# Fitting a minibinder to the loops of flavodoxin

Let us begin with the surface that the binder covered. On this flavodoxin from Veillonellaceae, it was made mostly of loops, which presented tryptophan and tyrosine rings, stretches of exposed backbone and a few charged side chains.

The target sequence was: MSEKVAVIYYSATGNTEAMAEAVAVGAKSTGAEVLLAPVSDVDPVEIGNTYHHIILGCSAWGVEVIEEAQMKPFCNKLKPYLKGKIMGIFGSCGWSRGAWLNSWYNELHFAGASFPAQPLLAYGYPDEPSLKKCEELGKKVAETK

The starting design, a 63-residue minibinder, was: NVVLSKKQQAMLDKLLDMIAAGLKTKEARIAWGHDVKALFAAFNDEQIDYAEAQLRRKMDEMQ

This is the structural model for those sequences.
């Protein structure tokens, strides 16, 4: 029986979208059924009710918080469903040392999610090593029970 | 105050110039990632804090 994995992302310039695509490749490599969608195309209540495995991606350029118009509201509505979920997070930023990503992890972990892999940060457009790590993240989340 | 070597200042200036140019292509955003990682490897924590403040100021100017 294959797992169902949601990979949901916000990407302004395509950097985080490239990461999300690689994450989805990694998750699919386990035989999982993967939904890959921008955050604007999905309903957090439906995602929370449908998926046990959820991977979120967000870009952070010029500010040190997750995107506030789409991703933040999505996460706020998703949080009630996160107890027991298996999750991963990733993103691309300009120059952050990762405080925003760690804060995001803490919020989701506090809401009850388990993280089998560390949050993954890239700078600018993801290079080949970063894309390989994205595949590893997707695979690790998808194969964790 | 924070002191940068000539080489460190050139690294920061390059990043500031890349912001001014707009980072419009995939190639520019790949180069950004390489140059930021090099800066983090060459700067201490106080120098990184200074660089982040300069980058933020430049980004705000471009809005």

Every structure and binding outcome here came from prediction, and nothing was measured.

At the start, the binder's second helix lay along target Tyr123 and Tyr125 and set its own Trp32 against target Trp61, Gly94 and Trp95. The third helix also covered target Trp95, and it met target Arg97 with acidic side chains. Each variant was made from the best design up to that point, which we will call the working design, and was compared with it.

## 1. Phe40Tyr

Phe40Tyr, in the binder's second helix, ranked better. The phenylalanine had rested against target Trp95, Arg97 and Tyr123. Tyrosine traded the Trp95 contact for one with target Ser96 and formed a hydrogen bond to that residue's backbone. Its hydroxyl probably anchored the ring to the loop, and this variant became the working design.

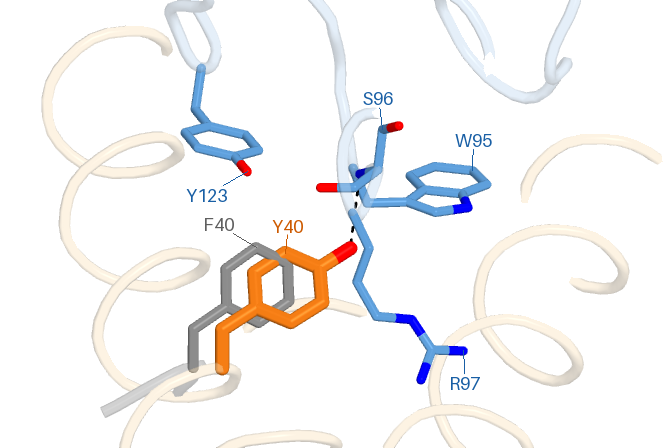
Phe40Tyr is shown beside target Trp95, Ser96, Arg97 and Tyr123, with the old side chain in gray, the new one in orange and the target's residues in blue. The close-ups each come from a single predicted structure, whose polar contacts are dashed; the text counts only contacts that most of the models share.

## 2. Arg29Gln, Gly33Ala and His34Gln

With Arg29Gln, Gly33Ala and His34Gln in the second helix, predicted binding was greatly reduced, and the binder could not be placed reliably. Binder Arg29 had hydrogen-bonded to target Asn15 and, backbone to backbone, to Tyr125. Binder Gly33 had only grazed target Tyr123, while His34 had no steady partner. Losing the arginine's reach or crowding the space beside the glycine could have been responsible.

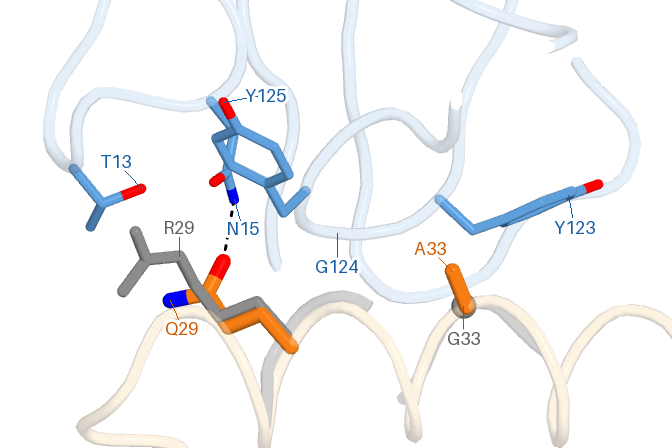
Arg29Gln and Gly33Ala appear with target Thr13, Asn15, Tyr123, Gly124 and Tyr125.

## 3. Ile30Leu, Tyr40Glu and Arg56Gln

The variant carrying Ile30Leu, Tyr40Glu and Arg56Gln ranked worse. In the second helix, Leu30 kept its contact with target Tyr125 and added Asp127. In the third, Gln56 preserved a hydrogen bond to the backbone of target Gly62. Binder Glu40 hydrogen-bonded to target Tyr123, but the ring and its bond to target Ser96 were gone, which seemed the likeliest cost.

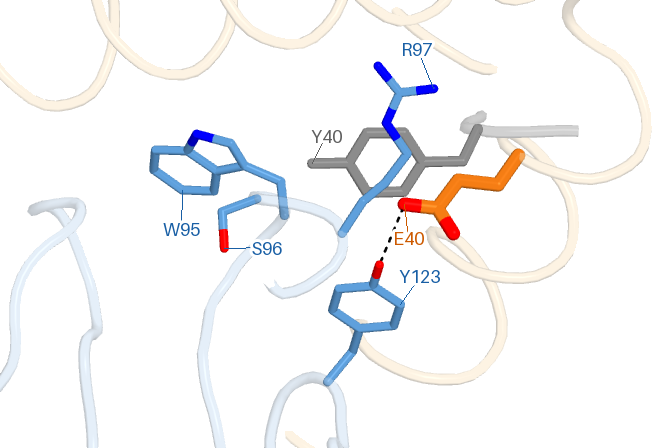
Tyr40Glu is drawn with target Trp95, Ser96, Arg97 and Tyr123.

## 4. Ile30Lys and Tyr40Leu

After Ile30Lys and Tyr40Leu, the modelled interface deteriorated sharply, leaving no trustworthy arrangement to inspect. Lysine brought a charge where isoleucine had lain against target Tyr125, and leucine had no hydroxyl to offer target Ser96. Either change could have contributed.

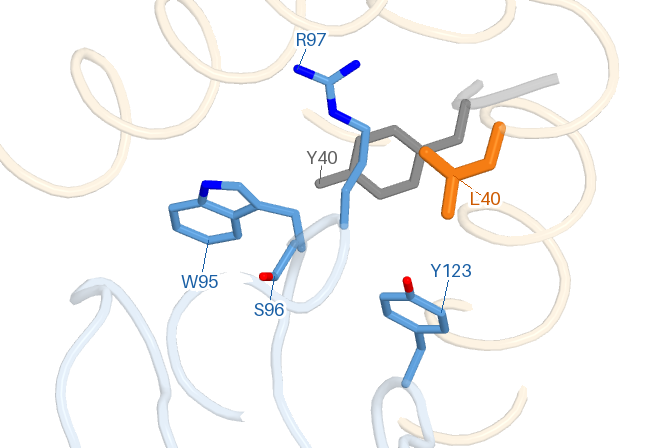
Tyr40Leu is shown with target Trp95, Ser96, Arg97 and Tyr123.

## 5. Ile48Met and Glu52Ser

Ile48Met and Glu52Ser, both in the third helix, together ranked far worse. Methionine touched target Arg97, as isoleucine had. Binder Glu52 had both lain against target Trp95 and formed a salt bridge with Arg97, whereas the short serine offered only a hydrogen bond to Trp95. Losing that combination of length and charge probably outweighed the new contacts between binder Tyr40 and target Trp95.

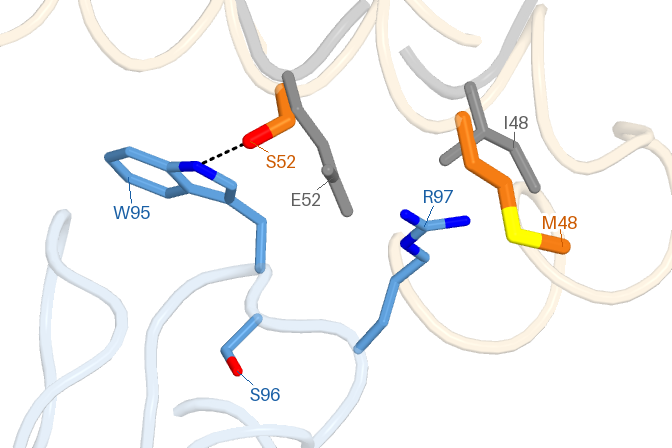
Glu52Ser and Ile48Met appear beside target Trp95, Ser96 and Arg97.

## 6. Lys26Trp

Lys26Trp alone was expected to give a much weaker binder. The lysine, early in the second helix, had packed against target Tyr125, but tryptophan hardly met that ring. Nearby, binder Arg29 lost its hydrogen bond to target Asn15. A slender, flexible chain apparently fitted here better than a bulky ring.

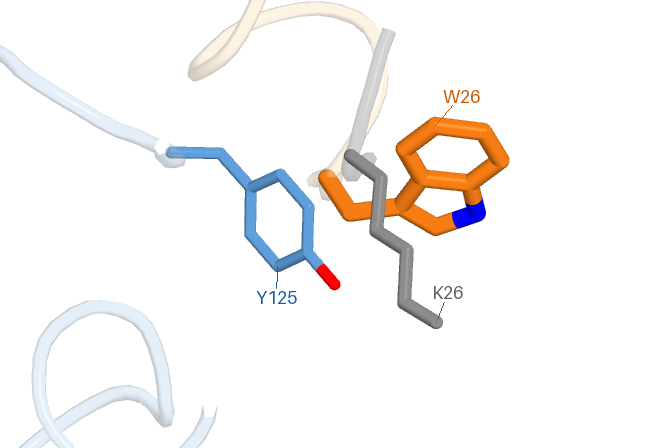
Lys26Trp is drawn with target Tyr125.

## 7. Arg56Gln

With Arg56Gln on its own, predicted binding was essentially unchanged, so the working design kept its arginine. Both side chains touched target Gly62 and hydrogen-bonded to its backbone, and glutamine also reached target Trp95. The positive charge therefore seemed dispensable, which suggested that the other changes had caused the decline in variant 3.

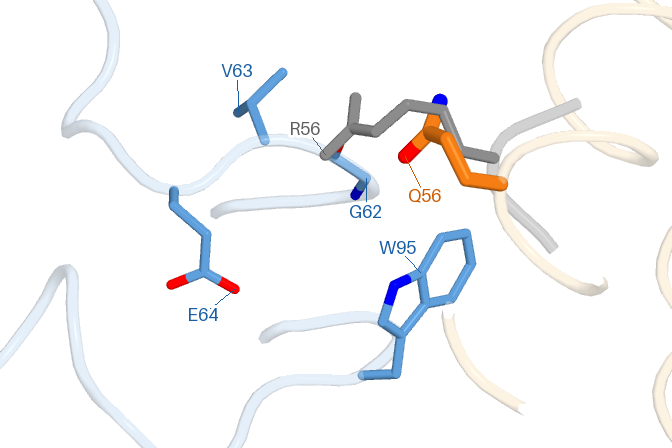
Arg56Gln is shown with target Gly62, Val63, Glu64 and Trp95.

## 8. Ile19Asn, Lys26Glu and Ile48Met

Combining Ile19Asn, Lys26Glu and Ile48Met greatly reduced predicted binding, and no dependable model of the complex emerged. Binder Ile19, in the first helix, had only brushed target Trp95, while Lys26 and Ile48 had rested on target Tyr125 and Arg97, respectively. Reversing the charge at position 26 was a plausible cause, though the other changes could not be excluded.

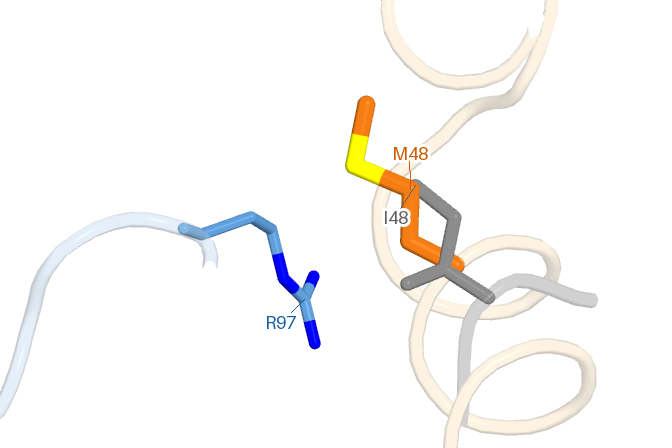
Ile48Met appears with target Arg97.

## 9. Lys26Trp, Trp32Leu and Met59Ile

The variant with Lys26Trp, Trp32Leu and Met59Ile ranked far worse, and its position on the target was uncertain. Binder Trp32 and Met59 had each contacted target Trp61 and Trp95, and Trp32 had hydrogen-bonded to the backbone of target Gly94. A leucine side chain could not supply that bond. Remember, though, that Lys26Trp had been very damaging alone, so this result said little about the other changes.

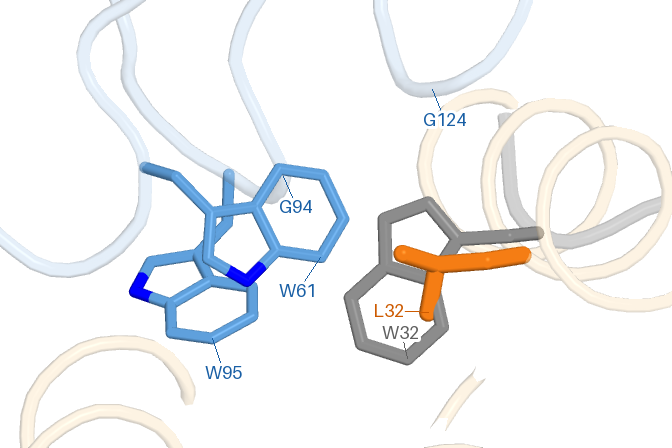
Trp32Leu is drawn among target Trp61, Gly94, Trp95 and Gly124.

## 10. Arg56Met and Met59Gly

When Arg56Met and Met59Gly were made late in the third helix, the modelled interface deteriorated. Binder Met56 lacked the hydrogen bond to target Gly62, and Gly59 had no side chain to cover target Trp61 and Trp95. Both losses may have mattered, and glycine may also have loosened the helix.

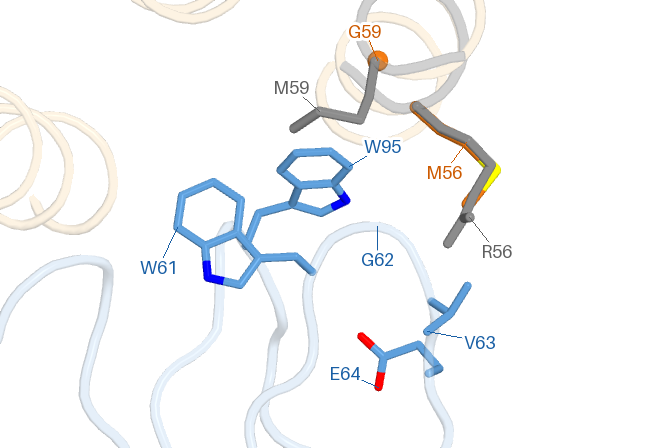
Arg56Met and Met59Gly are shown with target Trp61, Gly62, Val63, Glu64 and Trp95.

## 11. Ile48Trp and Met59Thr

Ile48Trp with Met59Thr was expected to make a weaker binder. Binder Trp48 reached target Trp95 as well as Arg97, but the small Thr59 no longer touched target Trp61. Binder Glu52 also lost its salt bridge to target Arg97 and sat near the like-charged target Glu64. The larger ring may have gained its contact at the expense of its neighbours.

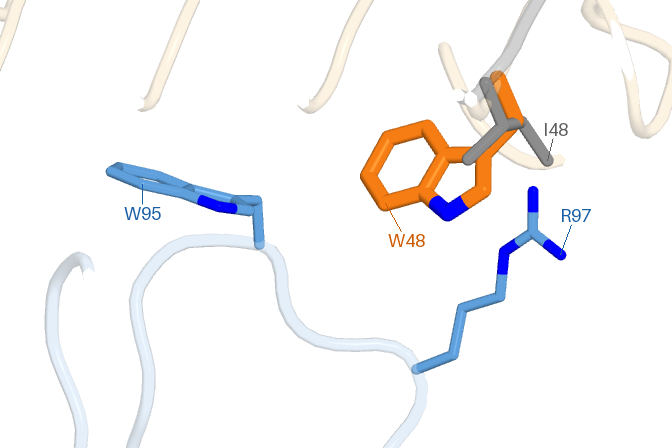
Ile48Trp appears beside target Trp95 and Arg97.

## 12. Tyr40Leu, Asp45Glu and Ile48Leu

Together, Tyr40Leu, Asp45Glu and Ile48Leu ranked worse. In the third helix, Glu45 kept the salt bridge to target Arg97, and Leu48 still lay against that arginine. Binder Leu40, however, lost the bond to target Ser96. Both new leucines touched target Trp95, while binder Trp32 and Met59 lost contact with it, which was probably a poor exchange.

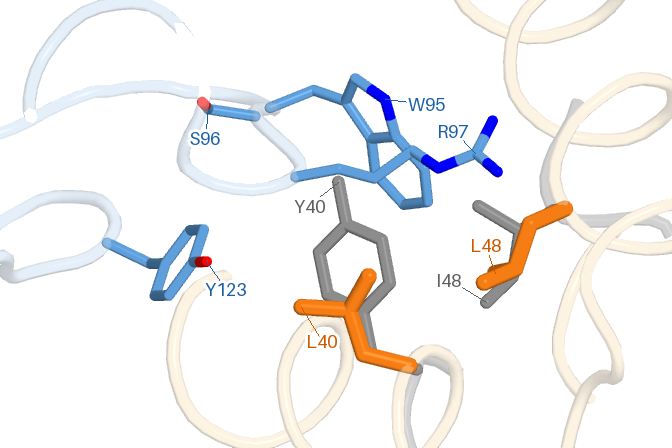
Tyr40Leu and Ile48Leu are drawn with target Trp95, Ser96, Arg97 and Tyr123.

## 13. Arg56Lys and Met59Tyr

With Arg56Lys and Met59Tyr, predicted binding was improved. Lysine kept the hydrogen bond to the backbone of target Gly62, while its packing shifted from Gly62 to Trp95. Tyrosine covered target Trp61 and Trp95, as methionine had, and extended to Gly62. A broad ring plausibly suited this aromatic patch, although neither change was tested alone. Both entered the working design.

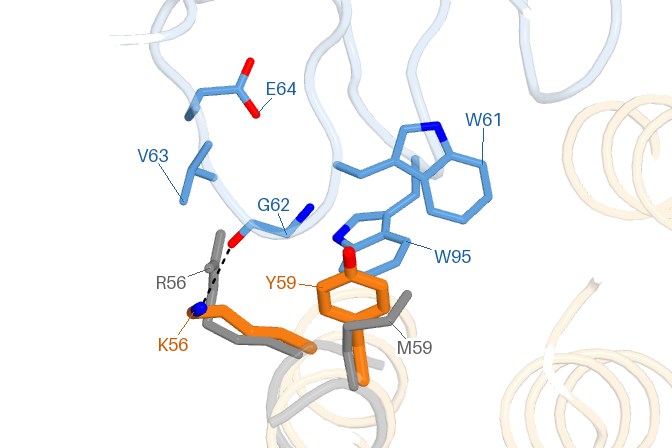
Met59Tyr and Arg56Lys are shown with target Trp61, Gly62, Val63, Glu64 and Trp95.

## 14. Ile30Leu, Val36Ile and Asp45Glu

Ile30Leu, Val36Ile and Asp45Glu improved the modelled interface. Binder Leu30 reached target Asp127 as well as Tyr125, and the larger Ile36 touched target Trp95 as well as Tyr123. Binder Arg29 gained a hydrogen bond to the backbone of target Thr13. Meanwhile, target Arg97 lost its salt bridge to binder position 45 and its contact with binder Tyr40. The gains along the second helix apparently outweighed those losses, and all three changes were carried forward.

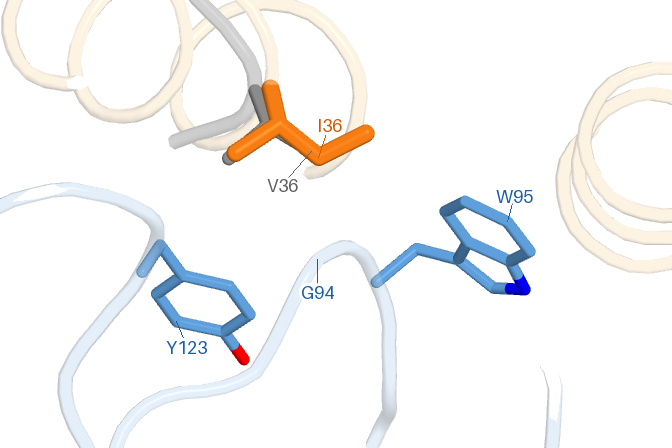
Val36Ile appears with target Gly94, Trp95 and Tyr123.

## 15. Ile19Val, Tyr40Leu and Ile48Gln

Ile19Val, Tyr40Leu and Ile48Gln reduced predicted binding. Valine, like isoleucine, only skimmed target Trp95, and glutamine added a hydrogen bond to target Arg97. But binder Leu40 and Lys56 lost their bonds to the backbone of target Ser96 and Gly62, respectively, and binder Tyr59 came away from target Trp61. The new bond seemed too little to compensate.

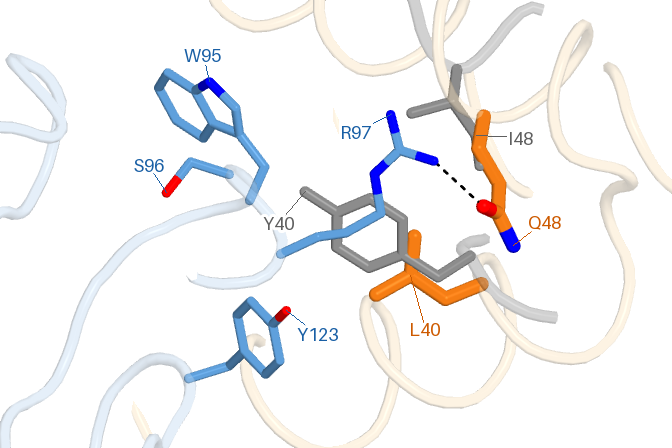
Tyr40Leu and Ile48Gln are drawn with target Trp95, Ser96, Arg97 and Tyr123.

## 16. Trp32Phe, Tyr40His and Leu55Met

The variant with Trp32Phe, Tyr40His and Leu55Met ranked worse. Phenylalanine retained the tryptophan's packing partners but not its hydrogen bond to target Gly94. Histidine bonded to the backbone of target Trp95 instead of Ser96, and methionine lay on target Trp95, as leucine had. The original backbone bonds were perhaps worth more than the gains elsewhere, which included a hydrogen bond from binder His34 to target Asp127.

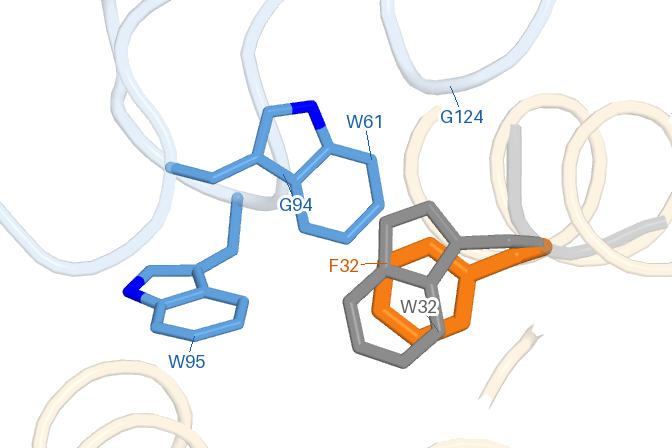
Trp32Phe is shown among target Trp61, Gly94, Trp95 and Gly124.

## The final design and what the predictions favored

The best design overall was variant 14, which carried Ile30Leu, Val36Ile, Phe40Tyr, Asp45Glu, Arg56Lys and Met59Tyr. It ranked far better than the start, and its interface was predicted with confidence.

Its sequence was: NVVLSKKQQAMLDKLLDMIAAGLKTKEARLAWGHDIKALYAAFNEEQIDYAEAQLKRKYDEMQ

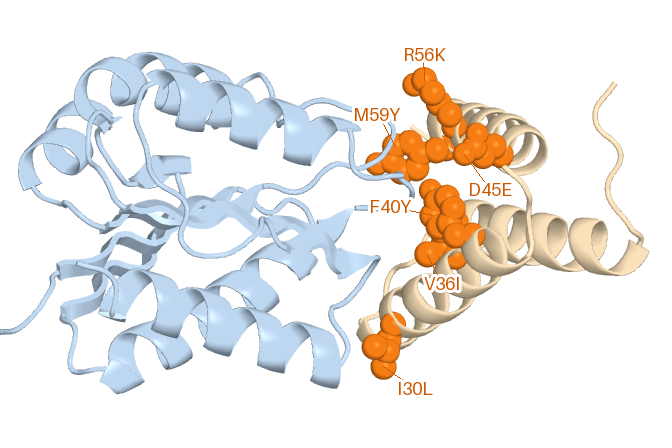
The whole final complex is shown with the target in pale blue, the binder in pale orange and the side chains that differ from the start as orange spheres.

So what did this target want from a binder? The predictions favored covering its aromatic rings while hydrogen-bonding to its loop backbone. The clearest case was binder Tyr40, which bonded to target Ser96. Binder Trp32 played a similar part at target Gly94, and at position 56 arginine, glutamine or lysine could bond to target Gly62.

Combined changes gave less direct support for aliphatic side chains at binder positions 30, 36 and 48 and a broad ring at 59. They also favored keeping binder Arg29 by target Asn15 and Tyr125, and binder Glu52 against target Trp95 and Arg97.

The predictions argued against tryptophan in place of binder Lys26. Less directly, they disfavored small side chains at positions 52 and 59, and any replacement at 32, 40 or 56 that gave up the existing hydrogen bond to the target's backbone.